The target was the HTH-type transcriptional regulator SarZ.

Target sequence: MVSPKEVINELIVDVFNQILSIESDVLKERGVKLSMTEVHVLEAIKNTEDPTMGNVANKLRITMGTLTTSVNVLVKKEYVNRYRDEKDRRKVYLELNDQAKEVLAIHDEFHEEMVSSLLKDLNLEKDKILLKSLENISNYFKQRY

Starting minibinder sequence: MSEEERDEREYREFLRELRAAIREARRQGNERLARELQEIYDETVAEGYASEDAIMEYYDLIQ

Co-folded model of the target and the binder:
């Protein structure tokens, strides 16, 4: 009855929005004082091998101006330190302090719980066809976009 | 384009943007902003490149 197109659209639009909303609520309940935008900036700093302002802005696909605003807030709240390399003063590096690492640990814990509950409650861990299809979809977007 | 060519283009574009912002600040009579922007311009010229610190300082002033 439901077409494959409808199933995929509902997954991408509705489920994704629900996950974002749930994530925001859960992190707030667990004491995180940052917006989801700010949490995602922390995540980008963690996941960028050479975390200069330029490289982090590129990772997030935002402008230097937009990133500057977020970083200023995070530095003032004492989640992020910034510094210049003595030998290469062209770049400003971003460093997570312990507060930021705690926020990201809470974020990671929620994602692990959510994924584990999903796999268990829907009995999806052994559904090889579904898992391969999701992997194919993931690779399609990584390569195309 | 080589990294050196990209850096030179970025430097010249940043100075152009600073000059335009300084002119606009003076046109509006905002001499304090114009002086602060002029300091960023002068330091950037002295260094010979557009540092990320200077770019962040610029955005702090105009936002």
């Amino acid at each position: 009855m439901v077409s494959p197109k409808e199933v995929i659209n509902e997954l991408i639009v509705d489920v994704f929005n629900q996950i974002l909303s749930i994530e925001s609520d859960v992190l707030k309940e667990r004491g995180v004082k940052l917006s989801m935008t700010e949490v995602h900036v922390l995540e980008a700093i963690k996941n960028t091998e050479d975390p200069t302002m330029g490289n982090v802005a590129n990772k997030l696909r935002i402008t230097m101006g937009t990133l500057t605003t977020s970083v200023n807030v995070l530095v003032k709240k004492e989640y992020v330190n910034r510094y210049r390399d003595e030998k290469d003063r062209r770049k400003v590096y971003l460093e997570l302090n312990d507060q930021a690492k705690e926020v990201l640990a809470i974020h990671d814990e929620f994602h692990e719980e959510m994924v584990s509950s999903l796999l268990k409650d829907l009995n999806l861990e052994k559904d090889k066809i579904l898992l391969k299809s999701l992997e194919n979809i993931s690779n399609y977007f990584k390569q195309r976009y | 384009m080589s990294e050196e060519e990209r850096d030179e283009r970025e430097y010249r574009e940043f100075l152009r943007e600073l000059r335009a912002a300084i002119r606009e600040a003076r046109r509006q009579g905002n001499e304090r902003l114009a002086r602060e922007l002029q300091e960023i311009y002068d330091e950037t010229v002295a260094e010979g490149y557009a540092s990320e610190d200077a770019i962040m300082e610029y955005y702090d002033l105009i936002q």

All structures and effects on binding were predicted by computation, and none was measured experimentally.

## Variant 1: E52L

E52L scored far below the starting design, which remained the parent. Binder Glu52, in helix 3, had hydrogen-bonded to the backbone of target Gly54 and Val92 and lain against Met53, Met64, Lys91 and Val92, while its own backbone bonded to that of target Arg90. With leucine, the binder could not be placed reliably. Leucine has no side-chain oxygen to accept a hydrogen bond, which suggested that nonpolar contact alone was insufficient here.

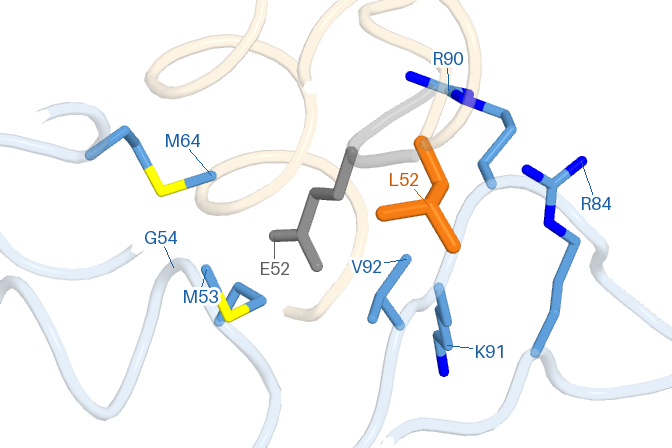
E52L near target Met53, Gly54, Met64, Arg90 and Val92, with the old side chain gray, the new one orange and target residues blue. These views use one predicted model apiece and draw its polar contacts as dashes; the text goes by what most predictions agree on, which may be fewer bonds.

## Variant 2: S51E, E52F, Y59K

Combining S51E, E52F and Y59K made the modelled interaction much weaker. In the parent, loop residue Ser51 had touched target Arg90, and Tyr59 in helix 3 had covered the target's helical residues Met64, Gly65 and Thr68. No dependable complex emerged. Losing the Glu52 carboxylate could have been enough, although the other edits may have contributed.

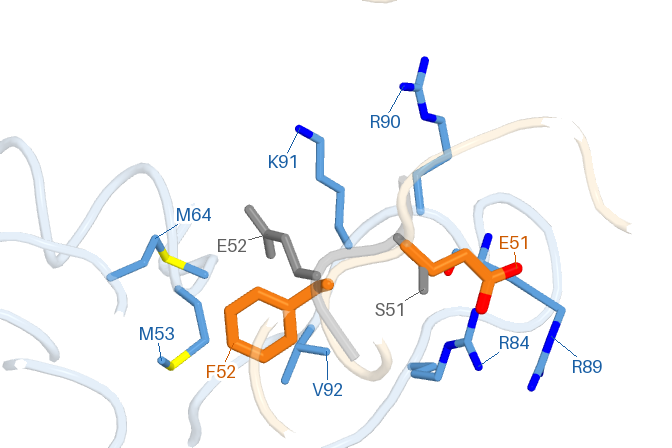
E52F and S51E superimposed on the parent's pose, with target Met53, Met64, Arg90 and Val92.

## Variant 3: E10L, E52D, M56A

The variant carrying E10L, E52D and M56A scored far below the parent, and its placement was uncertain. Binder Glu10 in helix 1 had made no persistent contact, whereas Met56 in helix 3 had nestled among target Met53, Thr68, Arg82 and Val92. Alanine probably left that space underfilled. Aspartate kept the charge at binder position 52 but, being one methylene shorter, may not have reached the target backbone.

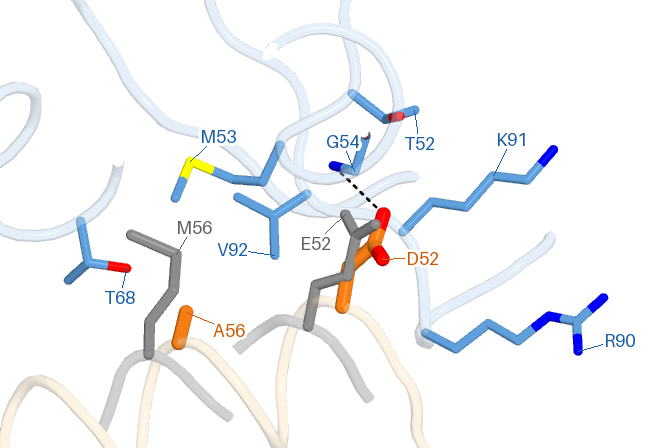
E52D and M56A with target Met53, Gly54, Thr68 and Val92.

## Variant 4: D53G

With D53G alone, the modelled interaction got weaker. Binder Asp53 in helix 3 had rested against Arg84 in a target loop and formed a salt bridge with it. The variant had no well-defined binding mode. Glycine removed the charged side chain and also tends to loosen helices, and either effect could have explained the decline.

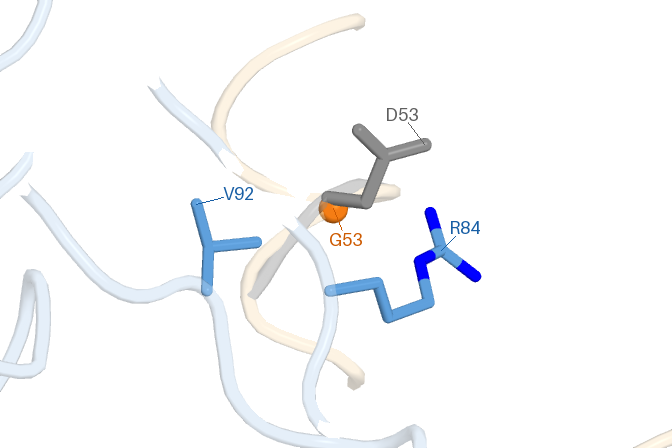
D53G beside target Arg84 and Val92.

## Variant 5: D7L, D53V, Y59F

Together, D7L, D53V and Y59F scored far below the parent. Binder Asp7 in helix 1 had formed a salt bridge with target Arg90, so this variant removed acidic partners of both Arg90 and Arg84, as well as the hydroxyl of binder Tyr59. Poorer charge pairing was a plausible cause, but no reliable complex was obtained and the edits were not separated.

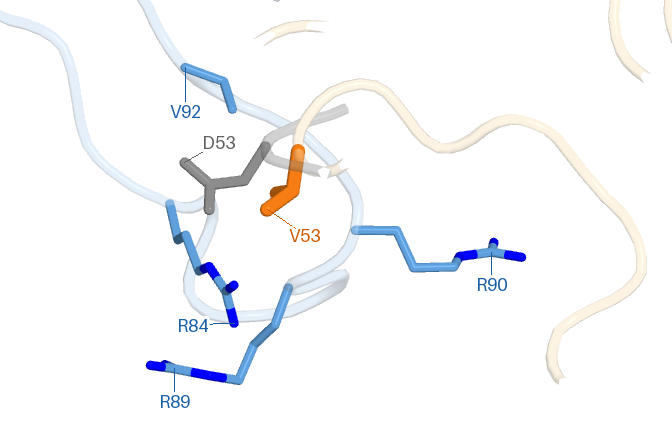
D53V with target Arg84, Arg89, Arg90 and Val92.

## Variant 6: E47L

E47L scored about level with the parent and was not carried forward. Neither glutamate nor leucine at this helix 2 position held a steady contact with the target, which probably explained the tolerance. Binder Asp53 gained a contact with target Val92, with no evident benefit.

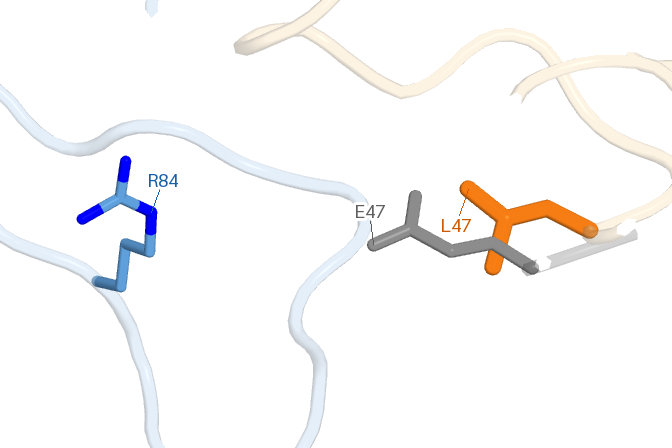
E47L shown with target Arg84.

## Variant 7: E52D, I55L, Q63V

The modelled interaction became much weaker with E52D, I55L and Q63V. Binder Ile55 in helix 3 had leaned on target Met64, and the terminal Gln63 had hydrogen-bonded to target Thr69. The variant's position on the target was unresolved. Valine's side chain could not replace that bond, and the shortened acid at binder position 52 was again a likely contributor.

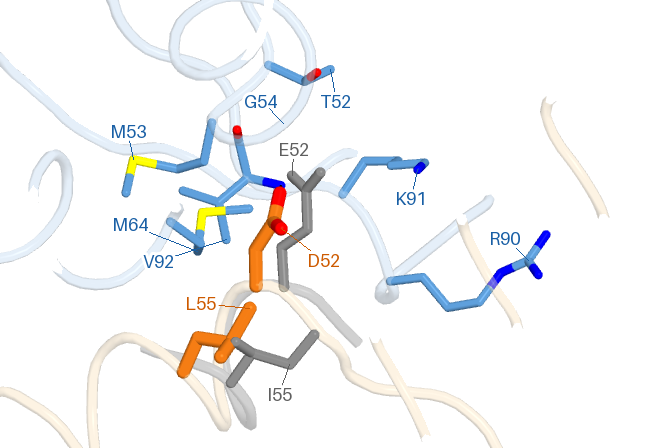
E52D and I55L near target Met53, Gly54, Met64 and Val92.

## Variant 8: Y49P, D53V

Pairing Y49P with D53V gave a variant that scored below the parent. Binder Tyr49, in the loop before helix 3, had lain against target Arg90. Proline removed the aromatic ring and restricted the backbone, while valine removed the charge that had paired with target Arg84. Either could have accounted for the lack of a convincing complex.

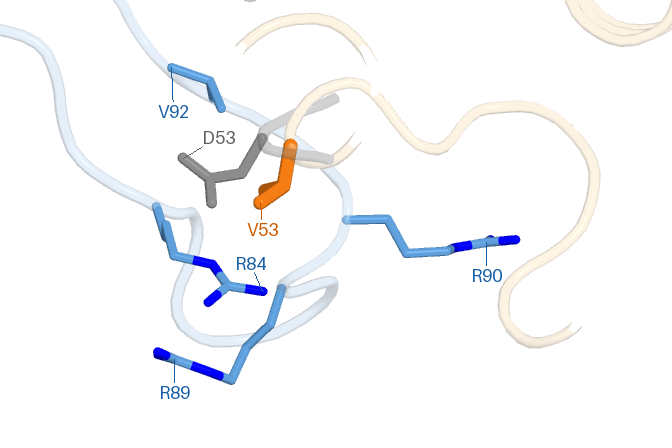
D53V alongside target Arg84, Arg89, Arg90 and Val92.

## Variant 9: Y49W, M56I, Y59V

Y49W, M56I and Y59V weakened the modelled interaction, leaving the binding mode unclear. All three kept hydrophobic character but changed shape. Branched isoleucine may have lacked methionine's reach between the target's helical Thr68 and strand residue Arg82, and valine offered less surface than tyrosine to cover target Gly65. The effect of the larger ring at binder position 49 could not be distinguished.

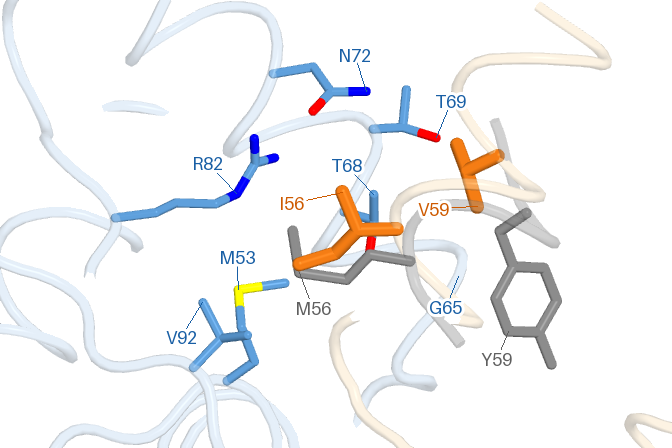
M56I and Y59V with target Met53, Gly65, Thr68, Arg82 and Val92.

## Variant 10: A50L, E52D, M56Q

With A50L, E52D and M56Q, the design scored far below the parent and could not be positioned with confidence. Binder loop residue Ala50 had made no lasting target contact. The likelier causes were therefore the shorter acid at position 52 and the polar amide at 56, where methionine had met the nonpolar side chains of target Met53 and Val92.

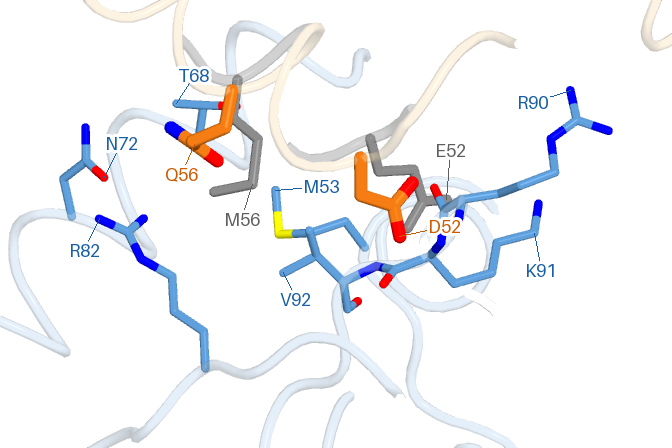
E52D and M56Q overlaid on the parent's pose, with target Met53, Thr68, Arg82 and Val92.

## Variant 11: E52S, D53F, Q63G

Introducing E52S, D53F and Q63G made the modelled interaction far weaker, and no trustworthy arrangement was found. Serine was probably too short to reproduce the bonds from binder Glu52 to the target backbone. Phenylalanine could not form the salt bridge to target Arg84, and glycine had no side chain to offer target Thr69.

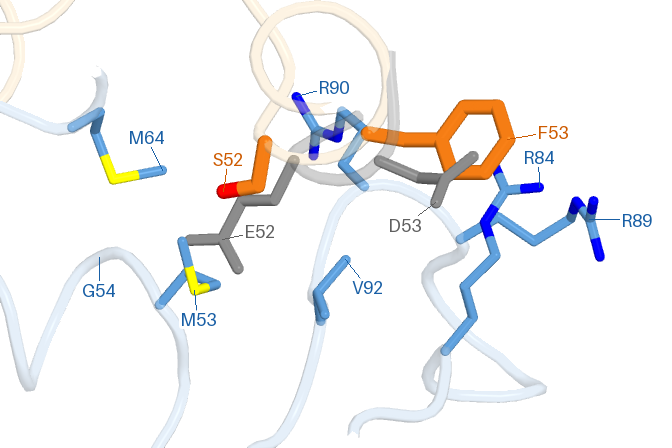
E52S and D53F near target Met53, Gly54, Arg84 and Val92.

## Variant 12: Y49D, S51Q

The loop edits Y49D and S51Q scored far below the parent. Both original binder residues had contacted target Arg90, and the variant lacked a clear binding mode even though helix 3 was unedited. An added negative charge apparently did not compensate for losing the ring, enlarging the serine, or both.

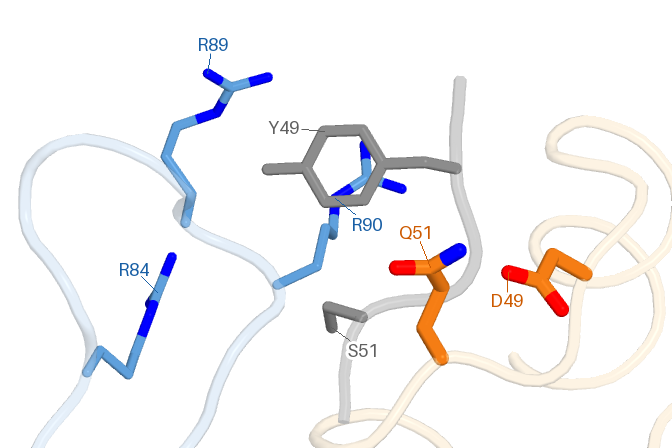
S51Q and Y49D with target Arg84, Arg89 and Arg90.

## Variant 13: I55Q

I55Q scored above the parent and was carried forward. Binder Ile55 had pressed against target Met64, whereas glutamine only grazed it, so the local contact did not explain the gain. Elsewhere, the new parent showed salt bridges from binder Glu47 to target Arg84 and from binder Asp53 to target Arg82, and a hydrogen bond from binder Glu52 to the backbone of target Met53. Replacing the branched side chain may have let the binder settle differently.

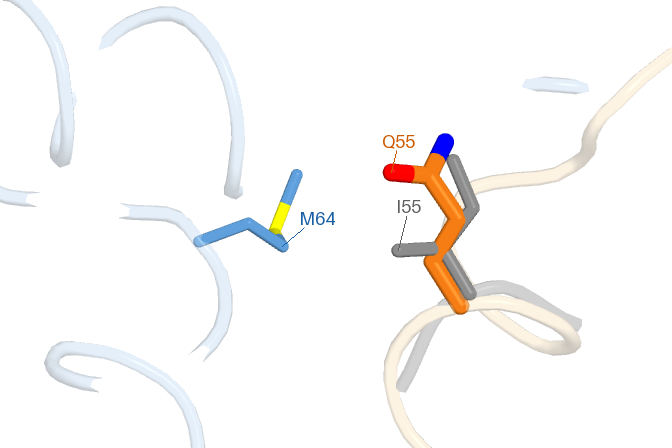
I55Q beside target Met64.

## Variant 14: E47D, Y49I, S51T

On the Gln55 parent, E47D, Y49I and S51T made the modelled interaction much weaker. Binder Glu47 had paired with target Arg84, Tyr49 had lain along target Arg89 and Arg90, and Ser51 had touched Arg90. The variant's own contacts could not be established. A shorter acid may have missed its partner, and the two β-branched residues may have fitted the loop poorly.

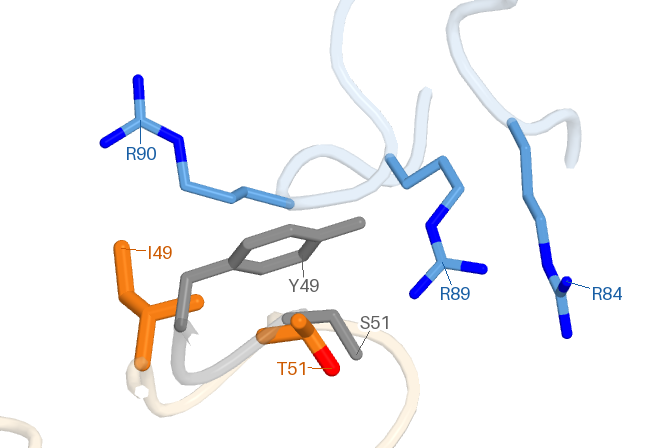
Y49I and S51T near target Arg84, Arg89 and Arg90.

## Variant 15: D53Y, M56N

The D53Y and M56N variant scored far below the parent and gave no reliable complex. Binder Asp53 had formed a salt bridge with target Arg82 while touching Arg84, and Met56 had contacted Arg82 along with target Met53, Thr68 and Val92. Neutral tyrosine and short, polar asparagine probably sacrificed charge pairing and nonpolar packing in the same region.

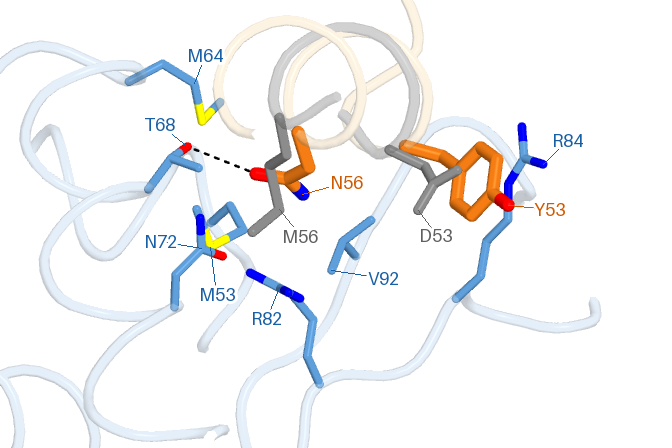
M56N and D53Y with target Met53, Thr68, Arg82, Arg84 and Val92.

## Variant 16: E52I, Y59S, D60S

After E52I, Y59S and D60S, the modelled interaction was far weaker and the binder's placement uncertain. Isoleucine, like leucine earlier, could not supply the side-chain hydrogen bonds of binder Glu52. Serine at 59 removed the ring that had covered target Met64, Gly65 and Thr68. Binder Asp60 in helix 3 had hydrogen-bonded to target Asn72, but its share in the loss was unknown.

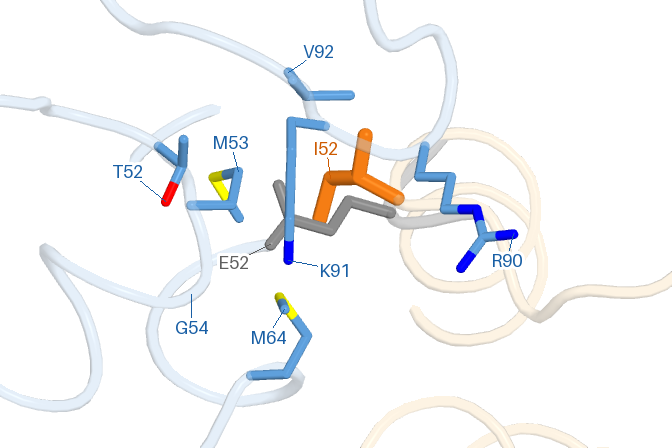
E52I laid onto the parent's pose, with target Met53, Gly54, Met64 and Val92.

## Variant 17: Y11L, D60T

Y11L with D60T strengthened the modelled interaction, and both joined I55Q in the parent. Binder position 11 in helix 1 had no steady target contact before or after. Thr60 retained the hydrogen bond to target Asn72, indicating that this bond did not require a charge, while binder Glu52 lost its bond to the backbone of target Met53. The contacts did not account for the improvement, and neither edit could be credited alone.

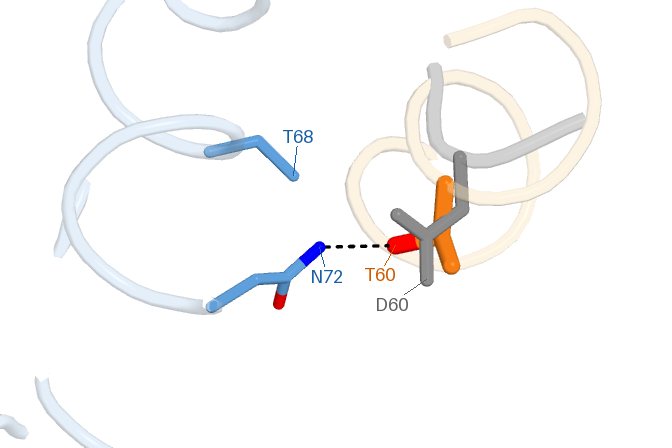
D60T beside target Thr68 and Asn72.

## Variant 18: I40V, E43K, Y49F

The combination of I40V, E43K and Y49F scored above the parent and replaced it. In binder helix 2, position 40 remained without a steady contact, and Lys43 put a positive charge near target Arg84, normally an unfavorable arrangement. Phe49 lay against target Arg89 and Arg90, where the parent's tyrosine had contacted only Arg90. Aromatic rings pack well against arginine, so this may have helped, although no edit was isolated.

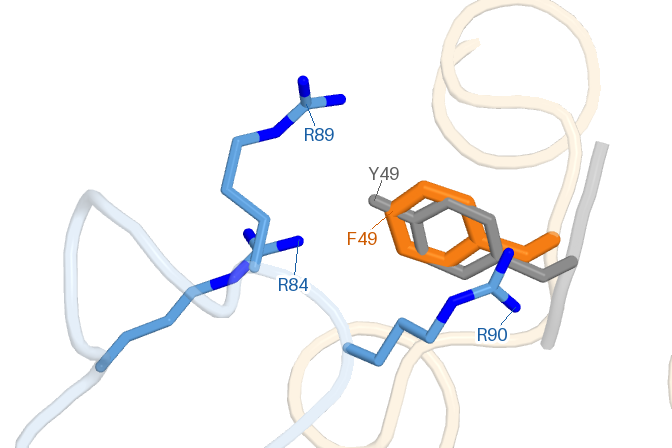
Y49F with target Arg84, Arg89 and Arg90.

## Variant 19: E52K

E52K made the modelled interaction much weaker and was not kept. In this parent, Glu52 had hydrogen-bonded to the backbone of target Met53, Gly54 and Val92 and formed a salt bridge with Lys91. No credible complex remained after the charge reversal, probably because lysine could not accept those hydrogen bonds and would repel target Lys91.

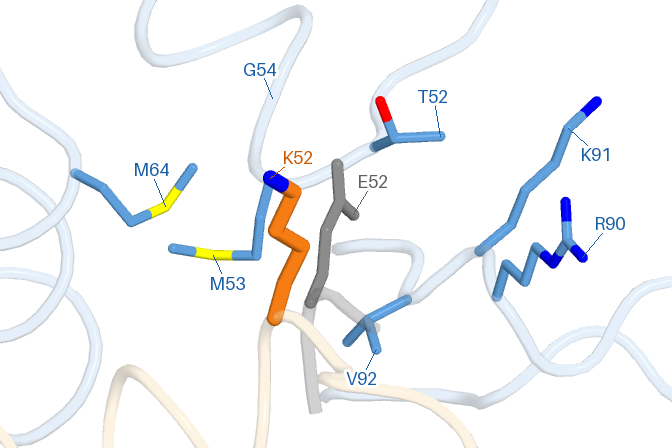
E52K near target Met53, Gly54, Lys91 and Val92.

## Final design

The best design was variant 18, which carried Y11L, I40V, E43K, Y49F, I55Q and D60T. It scored far above the starting design, and its interface was predicted with confidence.

Final sequence: MSEEERDERELREFLRELRAAIREARRQGNERLARELQEVYDKTVAEGFASEDAQMEYYTLIQ

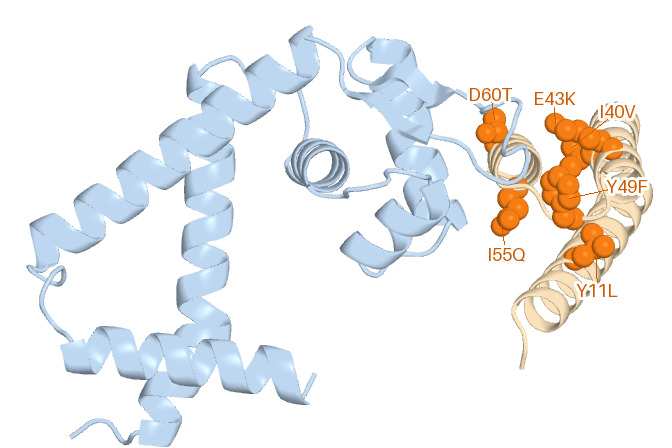
The whole final complex, with the target pale blue, the binder pale orange and side chains that differ from the start as orange spheres.

## What the predictions favored

The predictions favored an interface carried by binder helix 3 and the preceding loop. The clearest preference was for glutamate at position 52, within reach of the backbone of target Met53, Gly54 and Val92. Leucine or lysine alone scored far below the parent, as did every combination that replaced it, even with aspartate.

Acidic binder residues met the target's arginines: Asp53 paired with Arg82 and touched Arg84, Glu47 paired with Arg84, and Asp7 with Arg90. Of these, only Asp53 was supported by a single edit, and Glu47 had been replaceable in the starting design.

For packing, the favored binder had a long, flexible Met56 against target Met53, Thr68, Val71, Arg82 and Val92, and an aromatic Tyr59 over target Met64, Gly65 and Thr68. Its loop presented phenylalanine or tyrosine at 49 and a small serine at 51 to target Arg90. These preferences were less certain because they came from combined edits. Glutamine was preferred over isoleucine at binder position 55, and threonine at 60 sufficed for the hydrogen bond to target Asn72.

The predictions argued against replacing binder Glu52 or removing the acid at 53 and, more tentatively, against shortening Met56, enlarging Ser51 or losing the rings at 49 and 59.